# Nanobody recognition of a bacterial DUF302 protein

The surface that this nanobody covers on its target, a bacterial DUF302 domain-containing protein, is mostly helical, with a few loop and strand residues. It mixes charged side chains and hydrophobic groups with a stretch rich in glycine and alanine.

Target sequence: MIDVPSPFSVPDTMARLESILKEKGLTIFARVDHSGEAEKAGLQIRPTQLLIFGSPKGGTPLMVATPSVAIDLPLKALVWEDERGKVRISYNAPEYLQQRHSFPFDFLKNIAGAGTLIQKAVE

Starting nanobody (VHH) sequence: EVQVVESGGGLVQPGGSLRLSCAASGFSLSRPISLVAWYRQAPGNQHERVAIIIGGFGNSYRDSVKGRFTISRDNAKNTGYLQMNSLKSEDTAVYYCATGEWNPQDGGRDYDYWGQGTQVTVSS

A model of the two together, with the target as the first chain:
Amino acid sequence: MIDVPSPFSVPDTMARLESILKEKGLTIFARVDHSGEAEKAGLQIRPTQLLIFGSPKGGTPLMVATPSVAIDLPLKALVWEDERGKVRISYNAPEYLQQRHSFPFDFLKNIAGAGTLIQKAVE
Amino acid sequence: EVQVVESGGGLVQPGGSLRLSCAASGFSLSRPISLVAWYRQAPGNQHERVAIIIGGFGNSYRDSVKGRFTISRDNAKNTGYLQMNSLKSEDTAVYYCATGEWNPQDGGRDYDYWGQGTQVTVSS
């Protein structure tokens, strides 16, 4: 797992990340508001949101070659606040996904640029 | 206009070394989203990717060359490199540099720019 510190709030970090991913041509498939859902259930956690994003054109070849990788696709970024109020973006490293599923080397390129976009979101 | 020019190929004995260069103009290799890949094609075979470097990701290699080949880039010279050590006859091929910007809509084979190739021959 890779962690990237953010100088912005969880909502602002989410908005910045979503904008950058869309501009590069990635699809936002879903948002999961963990802290909001916890509040609906009468529980409390610090701000925590998950962004689910990807590209069918980029991801489908991985899933054809190695179907198990579909459990980890589309790609995900977690934006969360720690107990000291520091905001982070956490995501799975492409090499971790490749090790976990053993998909062919040729398909790393399809997902490898996402980390660069995540870094741009906090700049 | 963007140009990509490979150089450094030649004839070498088994166990020898060569360093291939990929000089880019009109396109910056220093951008974090930029990538450099090396492909090779021997007669009768398909193109195969040998190595790739992507800004925020790092370096990756095909198993058959891992430990023998090293991909790198020099941002000041806007040039990518492939250092090939412990060369074998099986490494004989035309080597192509491919570069461009990472594209999430790419199914894995589209590069913005390709060079014309440089011949590497490993023979006694």

Residues are numbered sequentially along each chain, not by an antibody scheme. All three binding loops (CDR1, CDR2 and CDR3) touch the target, as does part of the framework. The structures are computed, and every effect on binding is an estimate that no experiment has tested. Each design is made from and compared with the working design, the best one so far.

## 1. G107→Y

G107→Y in CDR3 ranks worse than the starting nanobody. The glycine backbone hydrogen-bonds to target N110, whereas the tyrosine variant cannot be placed reliably on the target. The ring may be too bulky here, but the uncertain model cannot confirm that.

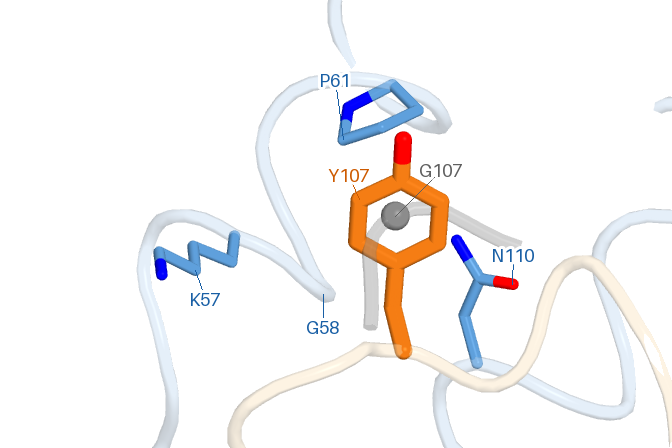
G107→Y near target K57, P61 and N110, with the old side chain gray, the new one orange and target residues blue. The close-ups each come from a single predicted structure, whose polar contacts are dashed; a bond that most other predictions lack is treated as absent in the text.

## 2. Q105→N

Q105→N in CDR3 comes out ahead and becomes the working design. Glutamine hydrogen-bonds to the backbone of target G25. Asparagine keeps that bond and adds one to target S55, so the shorter side chain appears to place its amide better between these two loop residues.

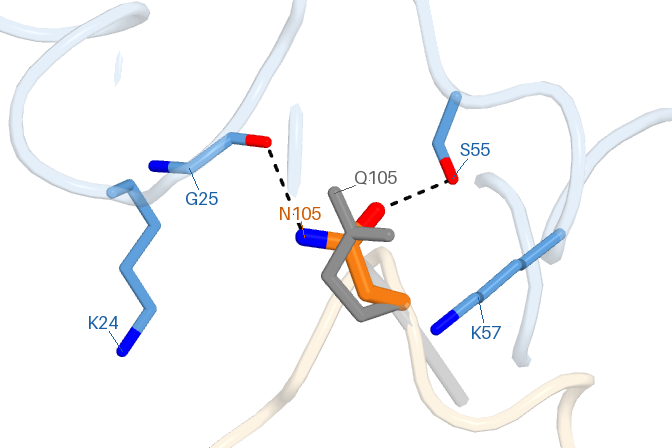
Q105→N beside target K24, G25, S55 and K57.

## 3. F57→I

With F57→I in CDR2, the ranking is about the same, and phenylalanine stays. Its ring lies against target P94, E95, L108 and A112, while isoleucine rests on G115 and T116. A backbone hydrogen bond to target T116 passes from binder G55 to I54, and binder S60 gains a bond to target E95. The exchange seems roughly even.

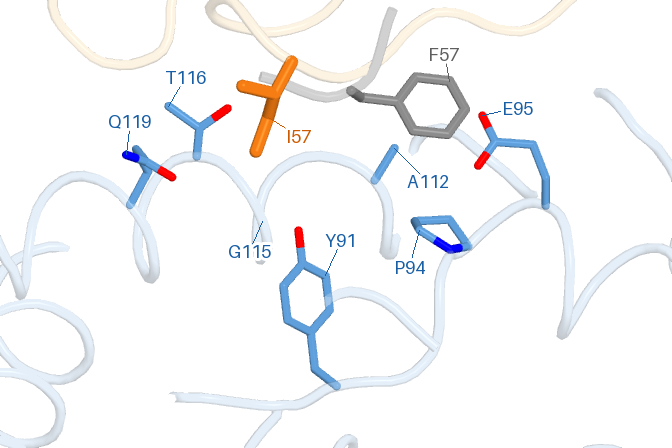
F57→I among target P94, E95, A112, G115 and T116.

## 4. D106→W

D106→W in CDR3 falls far behind in the prediction. The aspartate forms a salt bridge with target K109, and the tryptophan variant has no dependable bound structure. Either the lost charge or the added bulk could be responsible.

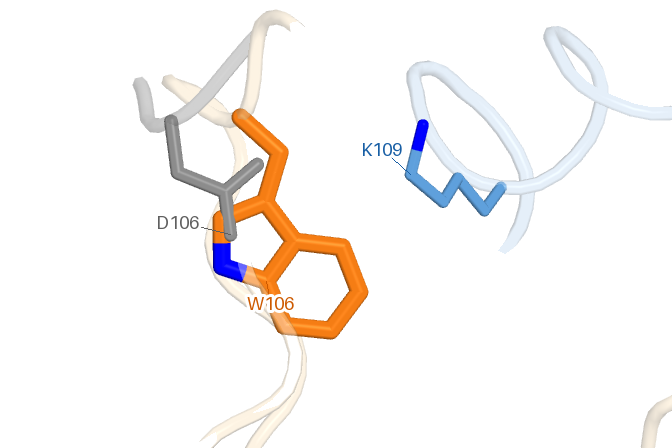
Binder D106→W next to target K109.

## 5. F57→L and N59→G

Together, the CDR2 mutations F57→L and N59→G rank far better, and both enter the working design. Leucine trades the ring's contacts for the helical target residues G115 and T116, while position 59 only grazes target E95 before and after. Binder I54 gains contact with target G113 and takes over the backbone bond to T116, and binder S60 bonds to target E95. Two backbone hydrogen bonds from CDR3 are lost.

Glycine may let CDR2 settle more comfortably against the target, but neither mutation is tested alone, so the credit belongs to the pair.

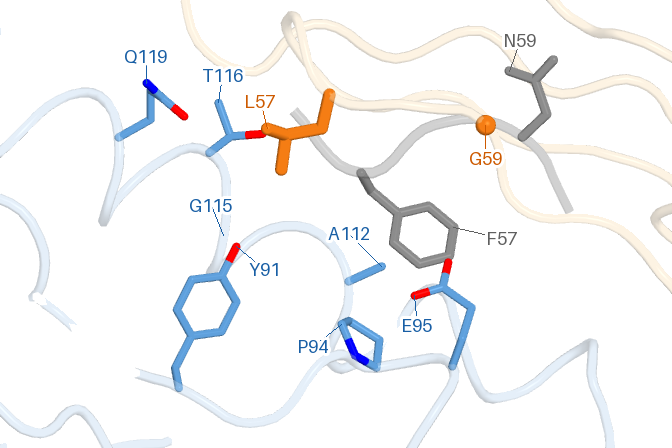
F57→L and N59→G with target P94, E95, A112, G115 and T116.

## 6. G107→W

G107→W ranks far worse. Where glycine merely brushes the target, tryptophan presses against target K57, G58, P61 and N110. However, target K109 loses its salt bridge with binder D106 and its hydrogen bond with the backbone of binder R109. Taken with the tyrosine result, this suggests that a large ring here disturbs the fit of CDR3.

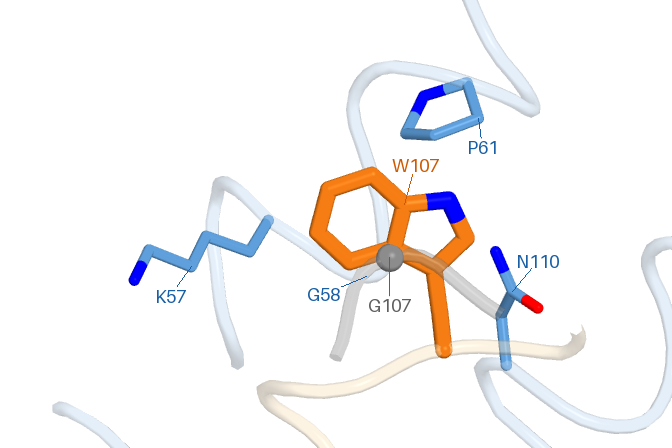
G107→W beside target K57, G58, P61 and N110.

## 7. I52→T and R109→G

The combination of I52→T in CDR2 and R109→G in CDR3 comes out behind. Isoleucine leans on target K109, whereas the smaller, polar threonine finds no lasting contact. Binder position 109 keeps its backbone bond to that lysine even as glycine, but the salt bridge from binder D106 disappears. Lost packing at position 52 is a plausible cause, although the two mutations cannot be separated.

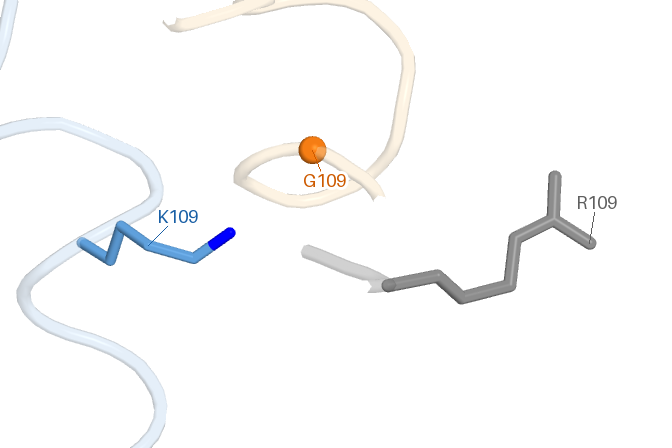
Binder R109→G near target K109, with the old binder laid onto the new pose.

## 8. Y111→E

Y111→E in CDR3 ranks better and is carried forward. Tyrosine has no consistent target contact in the working design, while glutamate forms a salt bridge with target K109. Binder D106 gives up its own bridge to that lysine, so the gain may reflect a better-placed negative charge.

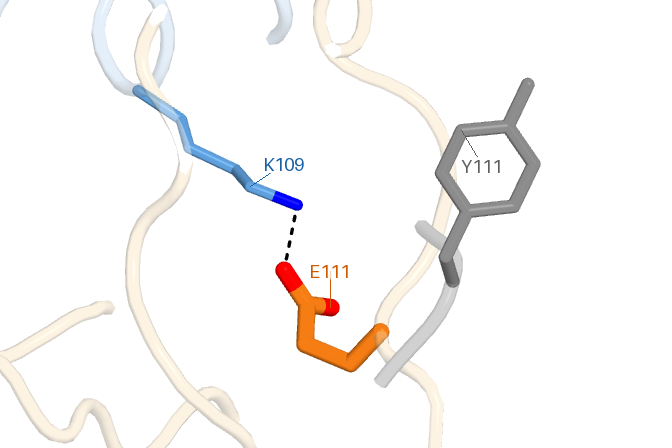
Y111→E next to target K109.

## 9. I54→D

The prediction puts I54→D in CDR2 behind the working design. Isoleucine covers target A112 and G113, and its backbone bonds to T116. Aspartate also hydrogen-bonds to T116 but abandons the packing, and binder L57 loses touch with that threonine. A carboxylate, costly to remove from water, probably suits this uncharged patch poorly.

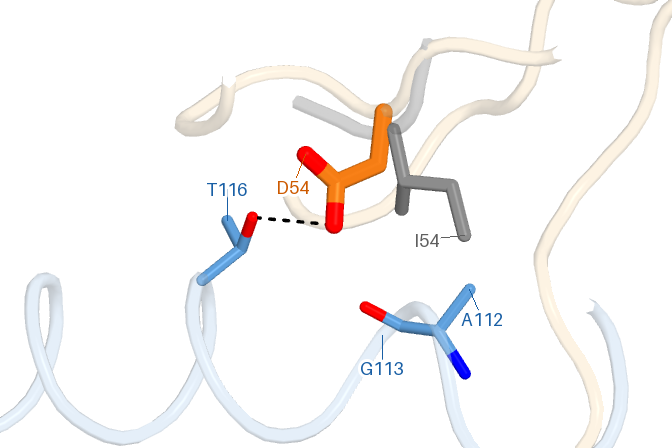
I54→D beside target A112, G113 and T116.

## 10. I33→P

I33→P in CDR1 finishes about level and is not kept. Isoleucine touches target K24 and L117, and proline touches K24 and T116. Some other contacts lapse, including the backbone bond from binder I54 to target T116, with no evident net cost.

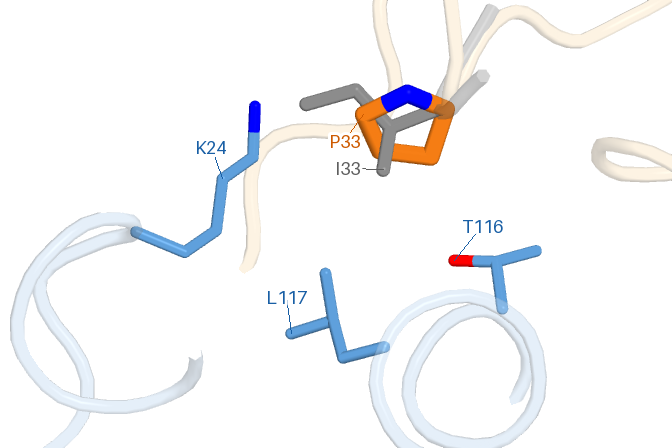
I33→P among target K24, T116 and L117.

## 11. G59→V

G59→V in CDR2 comes out far behind. Both residues only skim target E95, so direct contacts do not explain the drop. Elsewhere, binder L57 loses contact with target T116. Glycine may permit a backbone shape that branched valine resists, a reading also consistent with design 5.

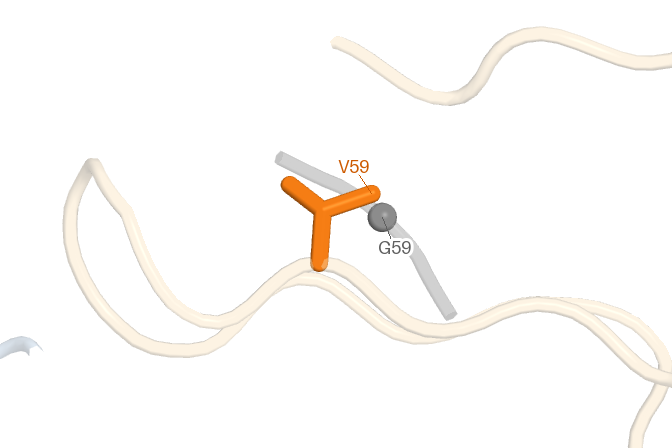
G59→V, with no target residue close enough to be drawn.

## 12. S60→N

S60→N in CDR2 leaves the ranking essentially unchanged, and serine remains. Serine hydrogen-bonds to target E95, whereas asparagine lies against target L108. One contact apparently compensates for the other.

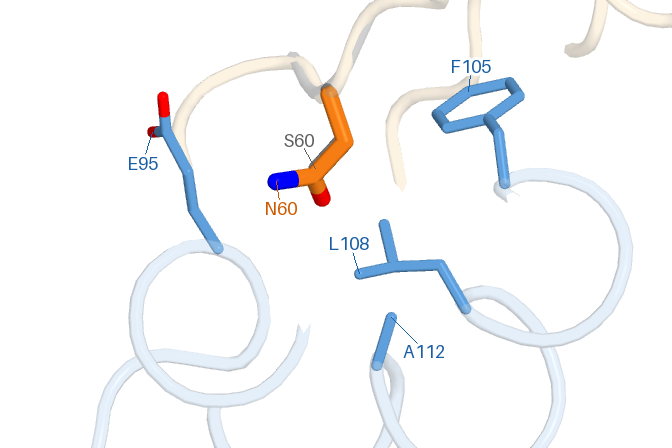
S60→N near target E95, F105, L108 and A112.

## 13. I33→S

I33→S comes out ahead and joins the working design. Serine replaces the isoleucine's packing against target K24 and L117 with a hydrogen bond to T116. Binder I54 loses its backbone bond to that threonine, and binder W102 gains contact with target A114. Since proline gives no improvement here, the benefit may come from the polar group more than from removing isoleucine.

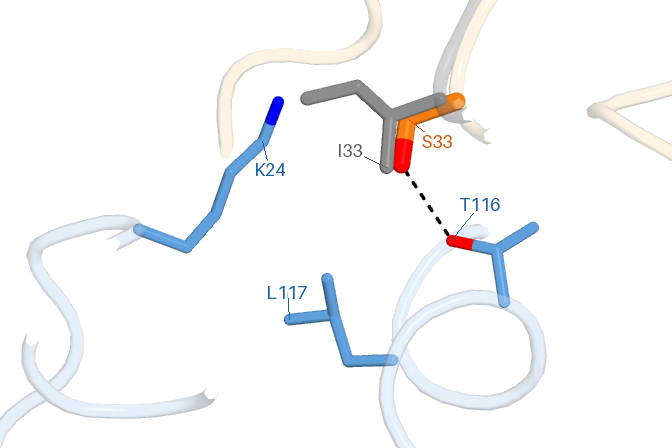
I33→S among target K24, T116 and L117.

## 14. L35→Q

L35→Q in CDR1 ranks about the same and is not adopted. Both side chains scarcely reach target K109, which may be why a change in polarity matters so little.

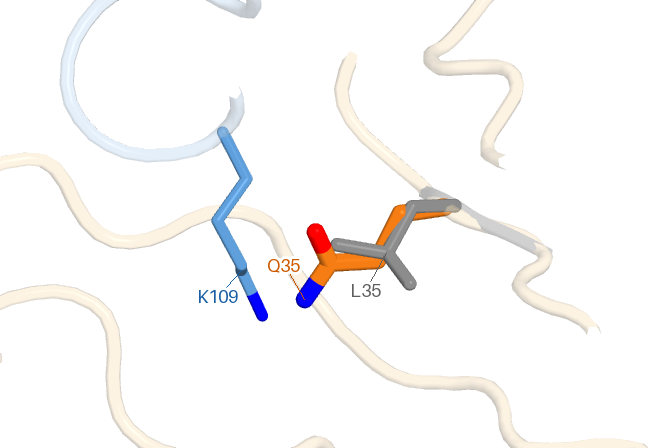
L35→Q near target K109.

## 15. W102→H

With W102→H in CDR3, the design ranks far worse. Tryptophan lies across target I111, G113 and A114, hydrogen-bonds to the backbone of K109, and bonds to K24 through its own backbone. Histidine only rests against K109. The salt bridge from binder E101 to target K24 and the bond from binder S33 to target T116 also vanish. The large indole ring probably anchors the loop over small target residues in a way that histidine cannot.

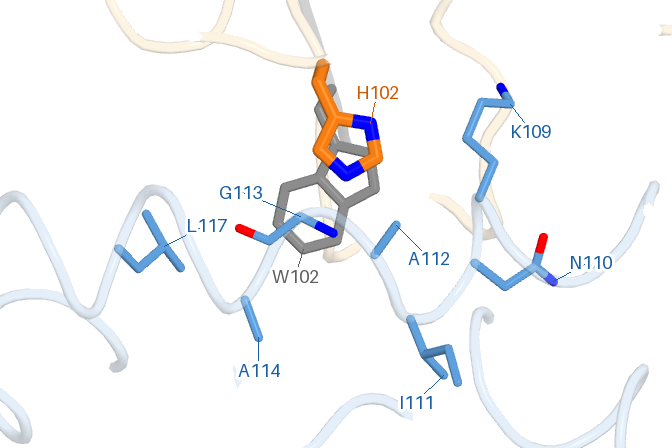
W102→H with target K109, I111, G113 and A114.

## 16. D110→E

D110→E in CDR3 makes no appreciable difference to the ranking, so aspartate stays. Both acids make only marginal contact with target K109, and the extra length brings no new interaction.

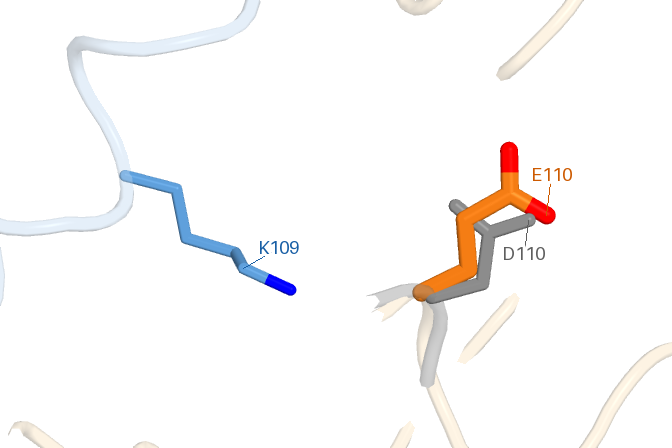
D110→E near target K109.

## 17. S60→H

S60→H comes out roughly even and is not retained. Histidine preserves the serine's hydrogen bond to target E95 and contact with F105, and adds packing against P94, E95 and L108. Here a larger contact surface does not translate into stronger predicted binding.

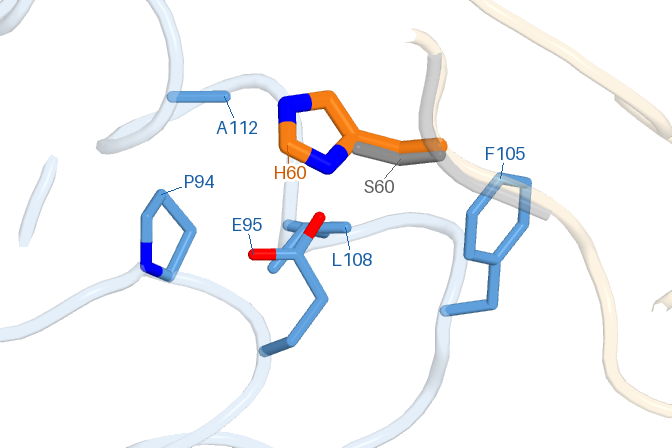
S60→H among target P94, E95, F105 and L108.

## The best design

Design 13 is the best overall, carrying I33→S, F57→L, N59→G, Q105→N and Y111→E. It ranks far better than the starting nanobody, and its interface is predicted with confidence.

Final sequence: EVQVVESGGGLVQPGGSLRLSCAASGFSLSRPSSLVAWYRQAPGNQHERVAIIIGGLGGSYRDSVKGRFTISRDNAKNTGYLQMNSLKSEDTAVYYCATGEWNPNDGGRDEDYWGQGTQVTVSS

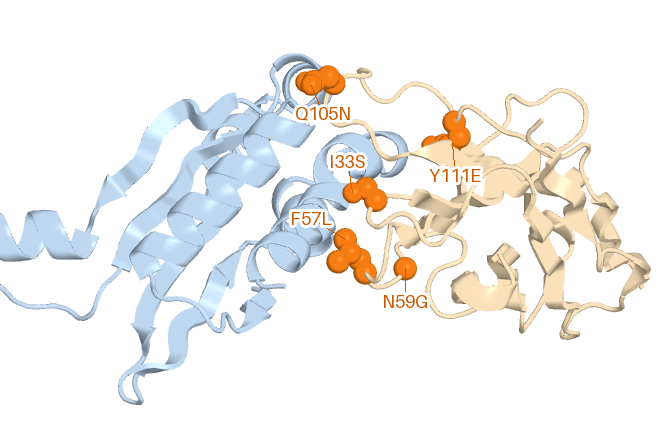
The whole final complex, with the target pale blue, the binder pale orange and side chains that differ from the start as orange spheres.

## What this target wants from a binder

The predictions favor hydrophobic cover for the target's helical stretch from I111 to T116, supplied by binder W102, I54 and L57. Leucine at 57 is favored in combination with glycine at 59, which hardly touches the target.

Around this patch, they favor well-placed polar groups. Binder E111 pairs with target K109, a lysine also contacted by binder I52 and R109. Short side chains provide hydrogen bonds, from binder S33 to target T116 and from binder N105 to target G25 and S55. Salt bridges from binder E101 to target K24 and from binder R62 to target D106 also feature in the model, though neither position is varied.

The predictions disfavor large rings at binder positions 106 and 107, aspartate at 54, valine at 59, histidine at 102, and I52→T combined with R109→G. Binder positions 35, 60 and 110 tolerate the substitutions tried but gain little or nothing from them.